# Shaping a helical minibinder against a CGNR zinc finger protein

The target, a zinc finger CGNR domain-containing protein from Bacillales: MEYYNELWFSFTFDLLNSYDPYYEEPERLDSPEQLNNLLQKYGVLCDETVALKELTAVRAYRDRLRDLIISGSDEQLGEFLTESELRSPLRPRLNAQGDGNFRYVYNPPDKNTGSLADRILAVCSRTLGRELTLYGRPRLKVCVSDPCREIFSDHSKNGLQRFCSKRCSTRYHVKKHRESQ

The starting design, a 93-residue minibinder: MSEEERRRLREKVLRRFLRGLRIFLEDETRDFKRDVGREIKEAREQGNTEQARRDLIKAIRGKLQEFLQRTAIYLRLRMQDFRRQQEEIDRLR

The two are predicted to dock like this:
């Protein structure tokens, strides 16, 4: 059974949501230092200097992933994630657990397999692939509380979560009540 | 691997953990301040009514609860990862 890296989950969704037009300063990844901080926050590929060209590529990949999640077909999303991992492959390790059980752990792609941006994308692609295989495409959602467009994975029991947060839920329902007057 | 090399590796992992935690707390604090500022702006746009004030307090309380929940989750995950990395260092020859 594969090890599920919850830090990679948090990293991936923070990256996907690093541009938010809801705020006065919408771009959180506005410098190589900010991308480095995100990598350090979650311990992802954090032993490298971040060049401006890597920042530019990461933002483009983020925007492409968002577009695919919001409006891409299942085939388009799956092909993109697959190609991303093939380009910069993760490194599997089969770890004994001490009780006779084994678990796969995936390490980030080796530095010599591609650019930092490509390796970041591979980590995100593995994360999204795991979410899609465990929960399915319908649970990979965009918040419906306008103007929020935060991407989240619905892990609720009934799969009916519509909002990324309680605040967004409240804003949506207050707005709907006013419109019904 | 020498004991000194192993010690250096453990110290490096610890420094990464502490840096990550610092960055997390700075980011969450910044986001909390930004979100509270937005709630204050929206309350002013509704007027300075008693209802707007009560709604603002409720929103801020909700945001604080979210901050505390996210922090607890982050710490659990990061401590698990830190322990795993220390164990991997212990296995190195």
């Amino acid at each position: 059974m594969e090890y599920y890296n919850e830090l990679w989950f948090s990293f991936t969704f923070d990256l996907l949501n690093s541009y938010d037009p809801y705020y006065e300063e919408p771009e959180r990844l506005d410098s190589p230092e900010q991308l480095n901080n995100l990598l350090q926050k979650y311990g992802v590929l954090c032993d490298e200097t971040v060049a401006l060209k890597e920042l530019t590529a990461v933002r483009a990949y983020r925007d492409r992933l968002r577009d695919l999640i919001i409006s891409g077909s299942d085939e388009q999303l799956g092909e993109f994630l697959t190609e991303s991992e093939l380009r910069s492959p993760l490194r599997p390790r089969l770890n004994a657990q001490g009780d006779g059980n084994f678990r796969y752990v995936y390490n980030p792609p080796d530095k010599n397999t591609g650019s930092l941006a490509d390796r970041i994308l591979a980590v995100c692609s593995r994360t999204l692939g795991r979410e899609l295989t465990l929960y399915g495409r319908p649970r990979l959602k965009v918040c419906v509380s306008d103007p929020c467009r935060e991407i989240f994975s619905d892990h609720s029991k009934n799969g009916l979560q519509r909002f990324c947060s309680k605040r967004c839920s409240t804003r949506y329902h207050v707005k709907k009540h006013r419109e019904s007057q | 691997m020498s004991e000194e090399e192993r010690r250096r590796l453990r110290e490096k992992v610890l420094r990464r953990f502490l840096r990550g935690l610092r960055i997390f707390l700075e980011d969450e604090t910044r986001d909390f301040k930004r979100d509270v500022g937005r709630e204050i702006k929206e309350a002013r746009e509704q007027g300075n009514t008693e209802q707007a004030r009560r709604d603002l307090i409720k929103a801020i309380r909700g945001k604080l609860q979210e901050f505390l929940q996210r922090t607890a989750i982050y710490l659990r995950l990061r401590m698990q990862d830190f322990r795993r990395q220390q164990e991997e260092i212990d296995r190195l020859r």

Two binder helices lie across the site. The target offers helical surface at Glu6, Leu7, Lys41 and Arg167, with loops supplying Tyr22, Tyr23, Arg28 and Asp47. Every structure and binding verdict here comes from computation, not experiment.

## The target's Lys41 and outlying contacts

The first design combines D27G, R34Q, D35W and E39M. Binder Asp27 forms a salt bridge with target Lys41, binder Arg34 and Asp35 contact target Tyr23, and binder Glu39 has no steady partner. The design is predicted to bind worse than the start. Those contacts vanish, while the new tryptophan rests against target Arg167. The lost salt bridge may matter, but no substitution is isolated.

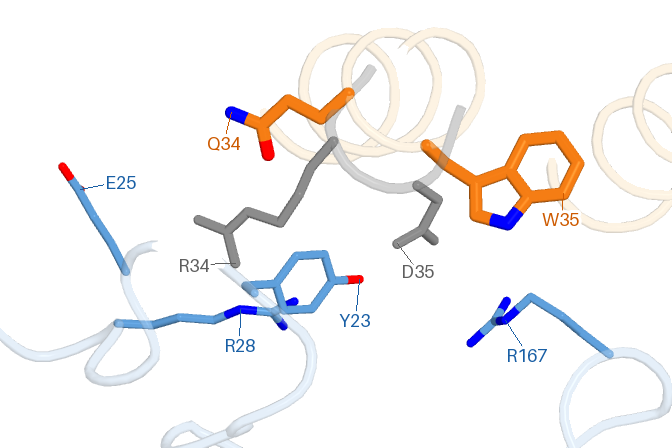
D35W and R34Q near target Tyr23, Arg28 and Arg167, with old side chains gray, new ones orange and target residues blue. Throughout, dashed lines are the polar contacts of just the one model drawn; the text counts only contacts that most of the models share.

R78F replaces a binder arginine that lies against target Leu7 and hydrogen-bonds to the target's Lys41 backbone. This is expected to reduce affinity greatly. Phenylalanine still touches Leu7 but cannot donate the hydrogen bond, and its rigid ring may fit poorly.

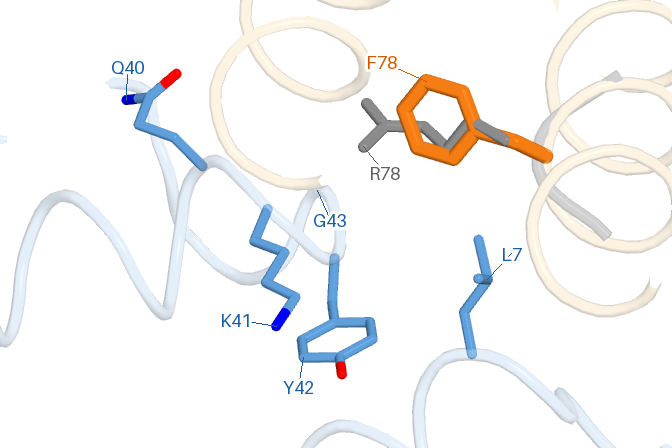
R78F beside target Leu7 and Lys41.

Binder Ala59, changed by A59N, has no steady target contact. Predicted binding is about the same. Asparagine reaches target Val174, apparently to little benefit, and is not retained.

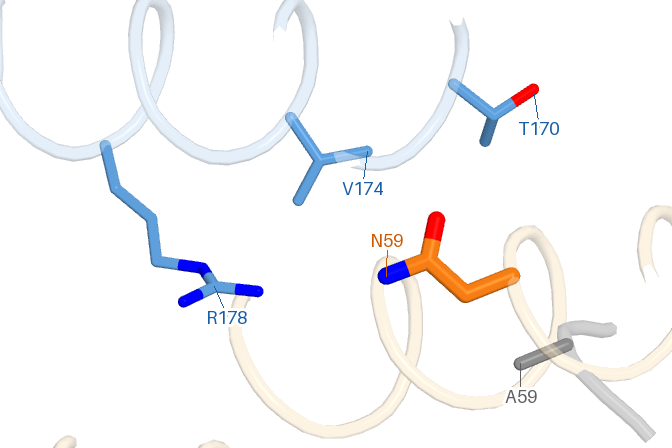
A59N beside target Thr170, Val174 and Arg178.

G20S, F24D, R34F and Y74K come together. Binder Gly20 grazes target Gln40 and Lys41, binder Phe24 and Tyr74 press against that lysine, and binder Arg34 meets target Tyr23. The result is far inferior by the score. No reliable bound arrangement emerges, so new contacts cannot be read. Replacing both aromatic neighbours of Lys41 with charges is a plausible cause.

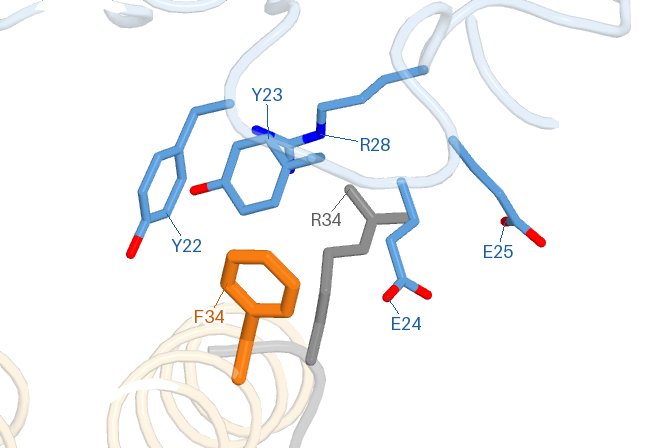
R34F near target Tyr22, Tyr23 and Arg28.

## The target's Glu6, Leu7 and Asp47

The next design makes E42R, E66K, L77F and R78M. Binder Glu42 brushes target Tyr22, binder Glu66 skims target residues 165–167, and binder Leu77 and Arg78 cover target Leu7. It is expected to be a weaker binder than the start. Positions 42 and 66 make no steady contact, while 77 and 78 still cover Leu7. Methionine, like phenylalanine, loses the hydrogen bond at 78, which may contribute.

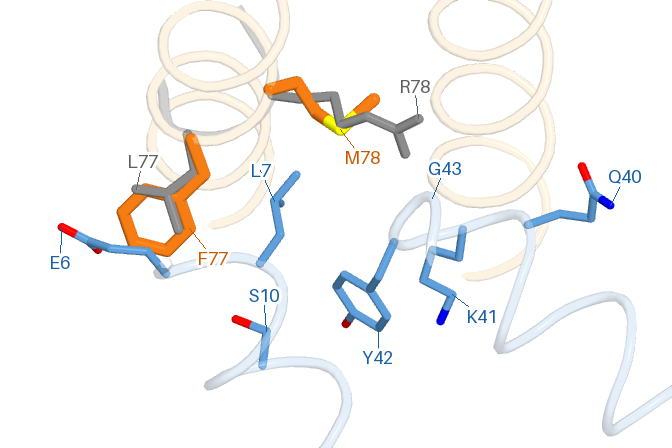
R78M and L77F near target Glu6, Leu7 and Lys41.

L77F alone changes the binder leucine lying against target Glu6 and Leu7. The score is essentially unchanged. Phenylalanine keeps both contacts, suggesting that either hydrophobic side chain serves. Binder Arg76 loses its salt bridge and Arg78 its hydrogen bond here too, so that bond alone probably does not explain the cost of replacing Arg78.

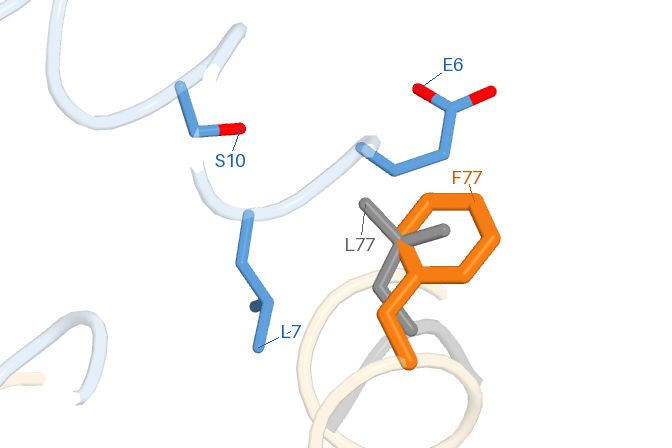
L77F beside target Glu6, Leu7 and Ser10.

R76K alters the binder arginine paired with target Glu6. Expected affinity holds level. Lysine keeps the charge but makes no steady contact, suggesting the pairing is dispensable.

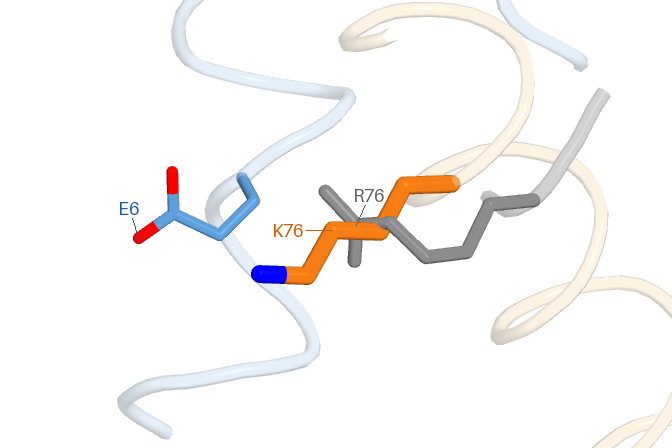
R76K near target Glu6.

R76Q removes the charge from that same partner of target Glu6. This design is comparable by the score. Glutamine also makes no lasting contact; salt bridges exposed to water often contribute little.

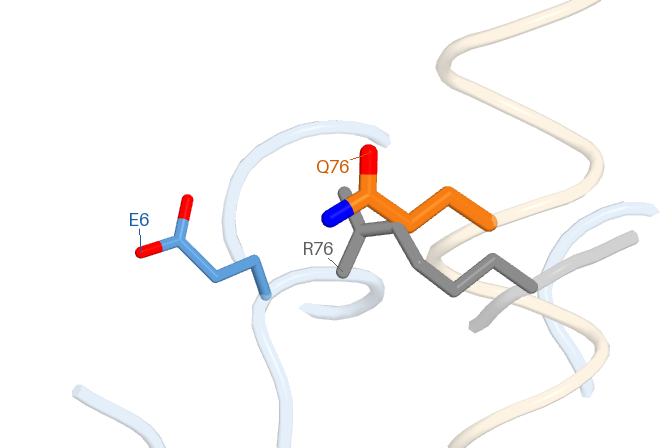
R76Q near target Glu6.

Binder Arg16 forms a salt bridge with target Asp47, and R16Q neutralizes it. Predicted binding hardly moves. Glutamine hydrogen-bonds to Asp47 and binder Lys12 takes over the salt bridge, which may compensate. The start remains the best design so far.

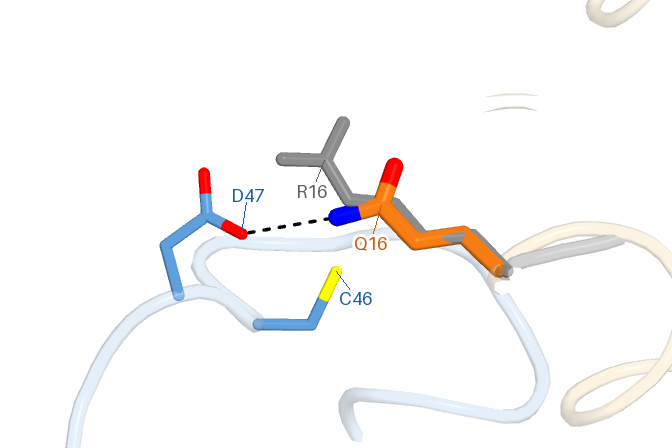
R16Q beside target Cys46 and Asp47.

## Around the target's Arg167

K63V replaces a binder lysine that sits close to target Arg167, another positive charge. The substitution is expected to enhance affinity. Valine nestles against the arginine, probably exchanging repulsion for nonpolar contact, and binder Arg38 gains contact with target Tyr23. This becomes the best design so far and the basis for what follows.

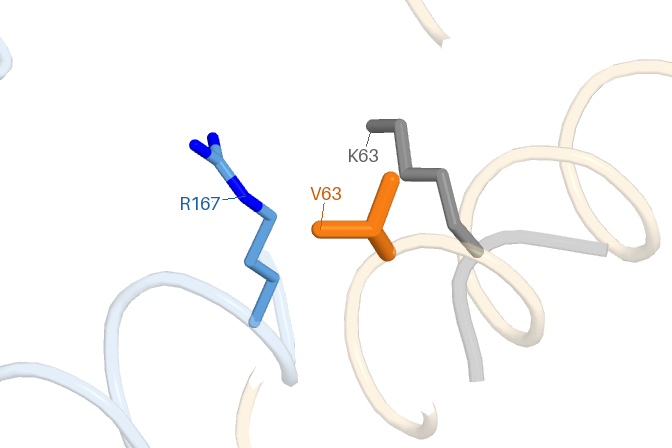
K63V beside target Arg167.

D31E, G62Q, D81R and R84N are added together. Binder Asp31 pairs with target Arg28, and binder Asp81 touches target Leu7; binder Gly62 and Arg84 only graze target Arg167 and Tyr3, respectively. The design is predicted to bind about as well as the best design so far. Glutamate keeps the salt bridge, glutamine hydrogen-bonds to target Thr170, arginine bonds to the target backbone at Tyr42 and Gly43, and asparagine has no steady partner. The extra contacts do not explain the flat result, and the set is dropped.

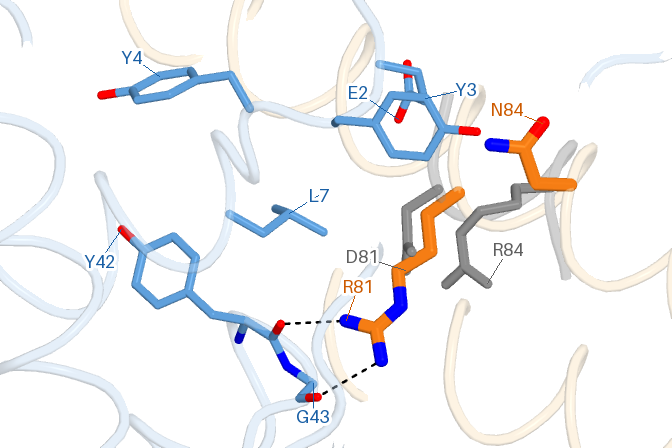
D81R and R84N near target Tyr3, Leu7, Tyr42 and Gly43.

E39D shortens binder Glu39, which in the K63V design forms a salt bridge with target Arg167. Expected affinity is similar. Aspartate preserves the bridge, so either acid seems adequate.

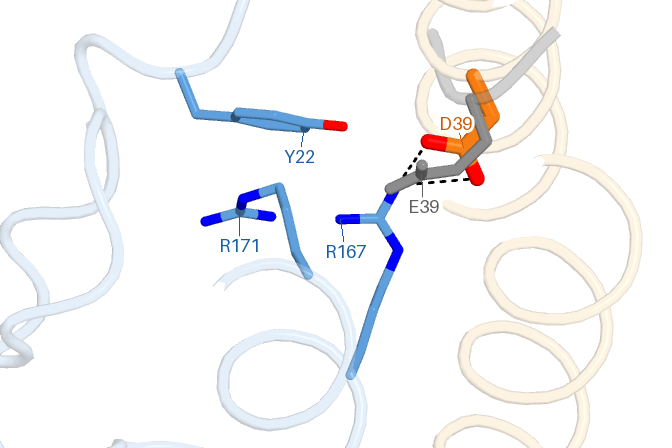
E39D near target Tyr22, Arg167 and Arg171.

D55E lengthens a binder aspartate resting on target Val174. The score shows no real difference. Glutamate trades that contact for a salt bridge with target Arg178, apparently an even exchange. Neither of these two acid swaps is retained.

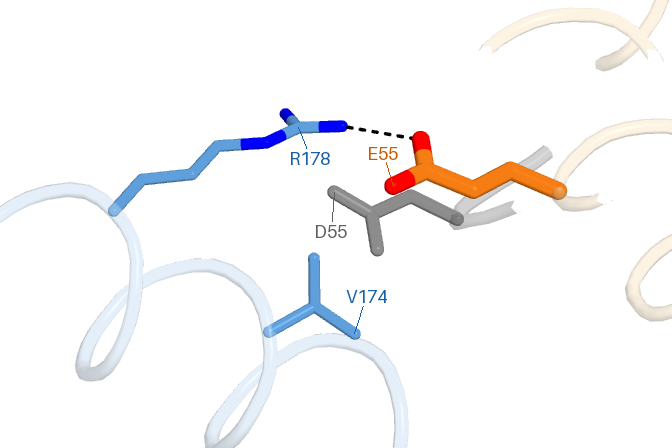
D55E near target Val174 and Arg178.

## The target's Tyr42 and Ser165 regions

Another design carries E42W, Y74F, D81S and R84S. Binder Glu42 has no steady partner, while binder Tyr74 lies against target Lys41 and Tyr42 and hydrogen-bonds to the Lys41 backbone. Binder Asp81 contacts target Leu7, and binder Arg84 brushes target Tyr3. The design is inferior by the score to the best design so far. Tryptophan gains contacts, including target Pro147 and Arg171, but phenylalanine lacks the bonding hydroxyl and the serines make little or no contact. These losses may outweigh the gain.

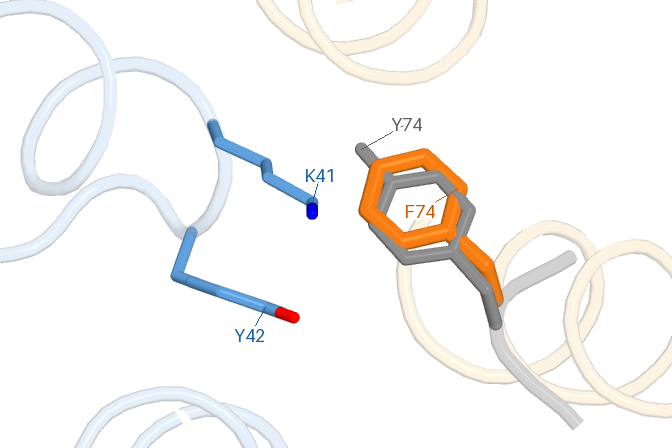
Y74F beside target Lys41 and Tyr42.

R16E, F24W, E66K and D81S alter the binder's contacts with target Asp47, Lys41, Ser165 and Leu7, respectively. In the K63V design, binder Glu66 hydrogen-bonds to target Ser165 and the Arg167 backbone. Binding is predicted to be worse. Tryptophan keeps its contact, but glutamate loses Asp47, lysine loses both hydrogen bonds and serine scarcely reaches Leu7. Both charge reversals put like charges near each other, a likely though unisolated cost.

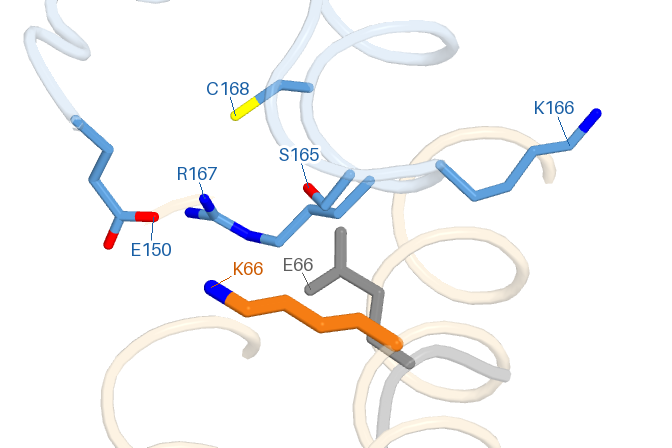
E66K near target Ser165, Lys166 and Arg167.

E39D, A59N, Q65E and E66D come next. Binder Glu39 and Glu66 engage target Arg167, binder Ala59 has no steady partner, and binder Gln65 skims target Lys166. This design is expected to be a stronger binder than the best design so far, and it is retained. Binder Asp39 keeps the salt bridge and Asn59 makes only glancing contact. Binder Glu65 lies against Lys166, while Asp66 hydrogen-bonds to the target backbone at Lys166 and Arg167. E39D and A59N each changed little alone, which points toward positions 65 and 66, although the four may cooperate.

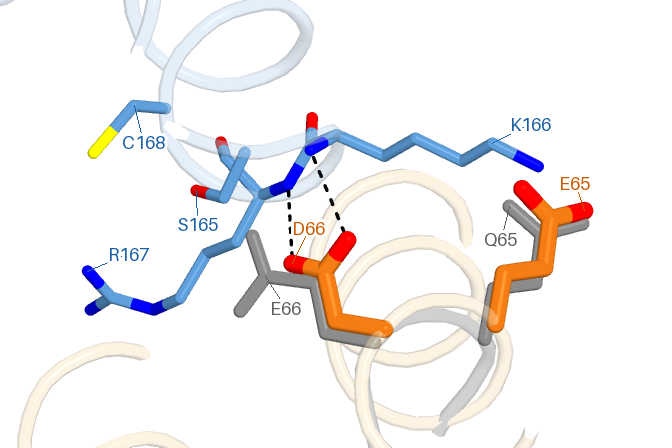
E66D and Q65E beside target Ser165, Lys166 and Arg167.

## What this target asks of a binder

The best design overall carries E39D, A59N, K63V, Q65E and E66D. It is predicted to bind better than the start, with a confidently modelled interface.

Its sequence: MSEEERRRLREKVLRRFLRGLRIFLEDETRDFKRDVGRDIKEAREQGNTEQARRDLIKNIRGVLEDFLQRTAIYLRLRMQDFRRQQEEIDRLR

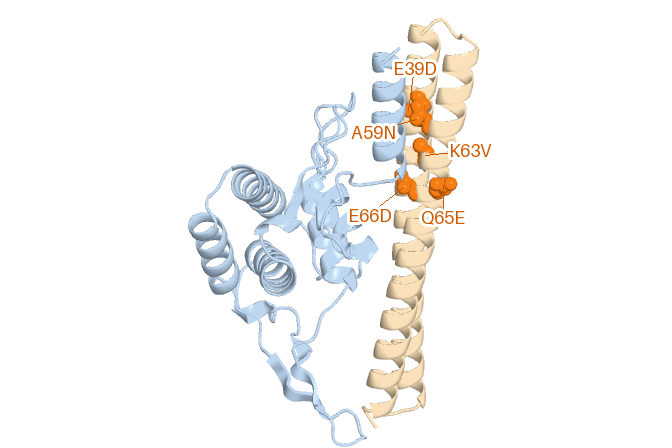
The final complex, target pale blue and binder pale orange, with side chains that differ from the start as orange spheres.

Facing the target's positive Lys166 and Arg167, the predictions favor a small hydrophobic residue at binder position 63 and, less certainly, acids at 39, 65 and 66. Around target Leu7 and Lys41, they favor binder Arg78, with leucine or phenylalanine at 77. Binder Phe24, Asp27 and Tyr74 also appear worth keeping, though they were changed only in groups. Binder positions 76 and 16 are more forgiving, each accepting glutamine.

The predictions argue against lysine beside target Arg167, phenylalanine at binder position 78 and, tentatively, an acid facing target Asp47 or the loss of the aromatic rings around target Lys41.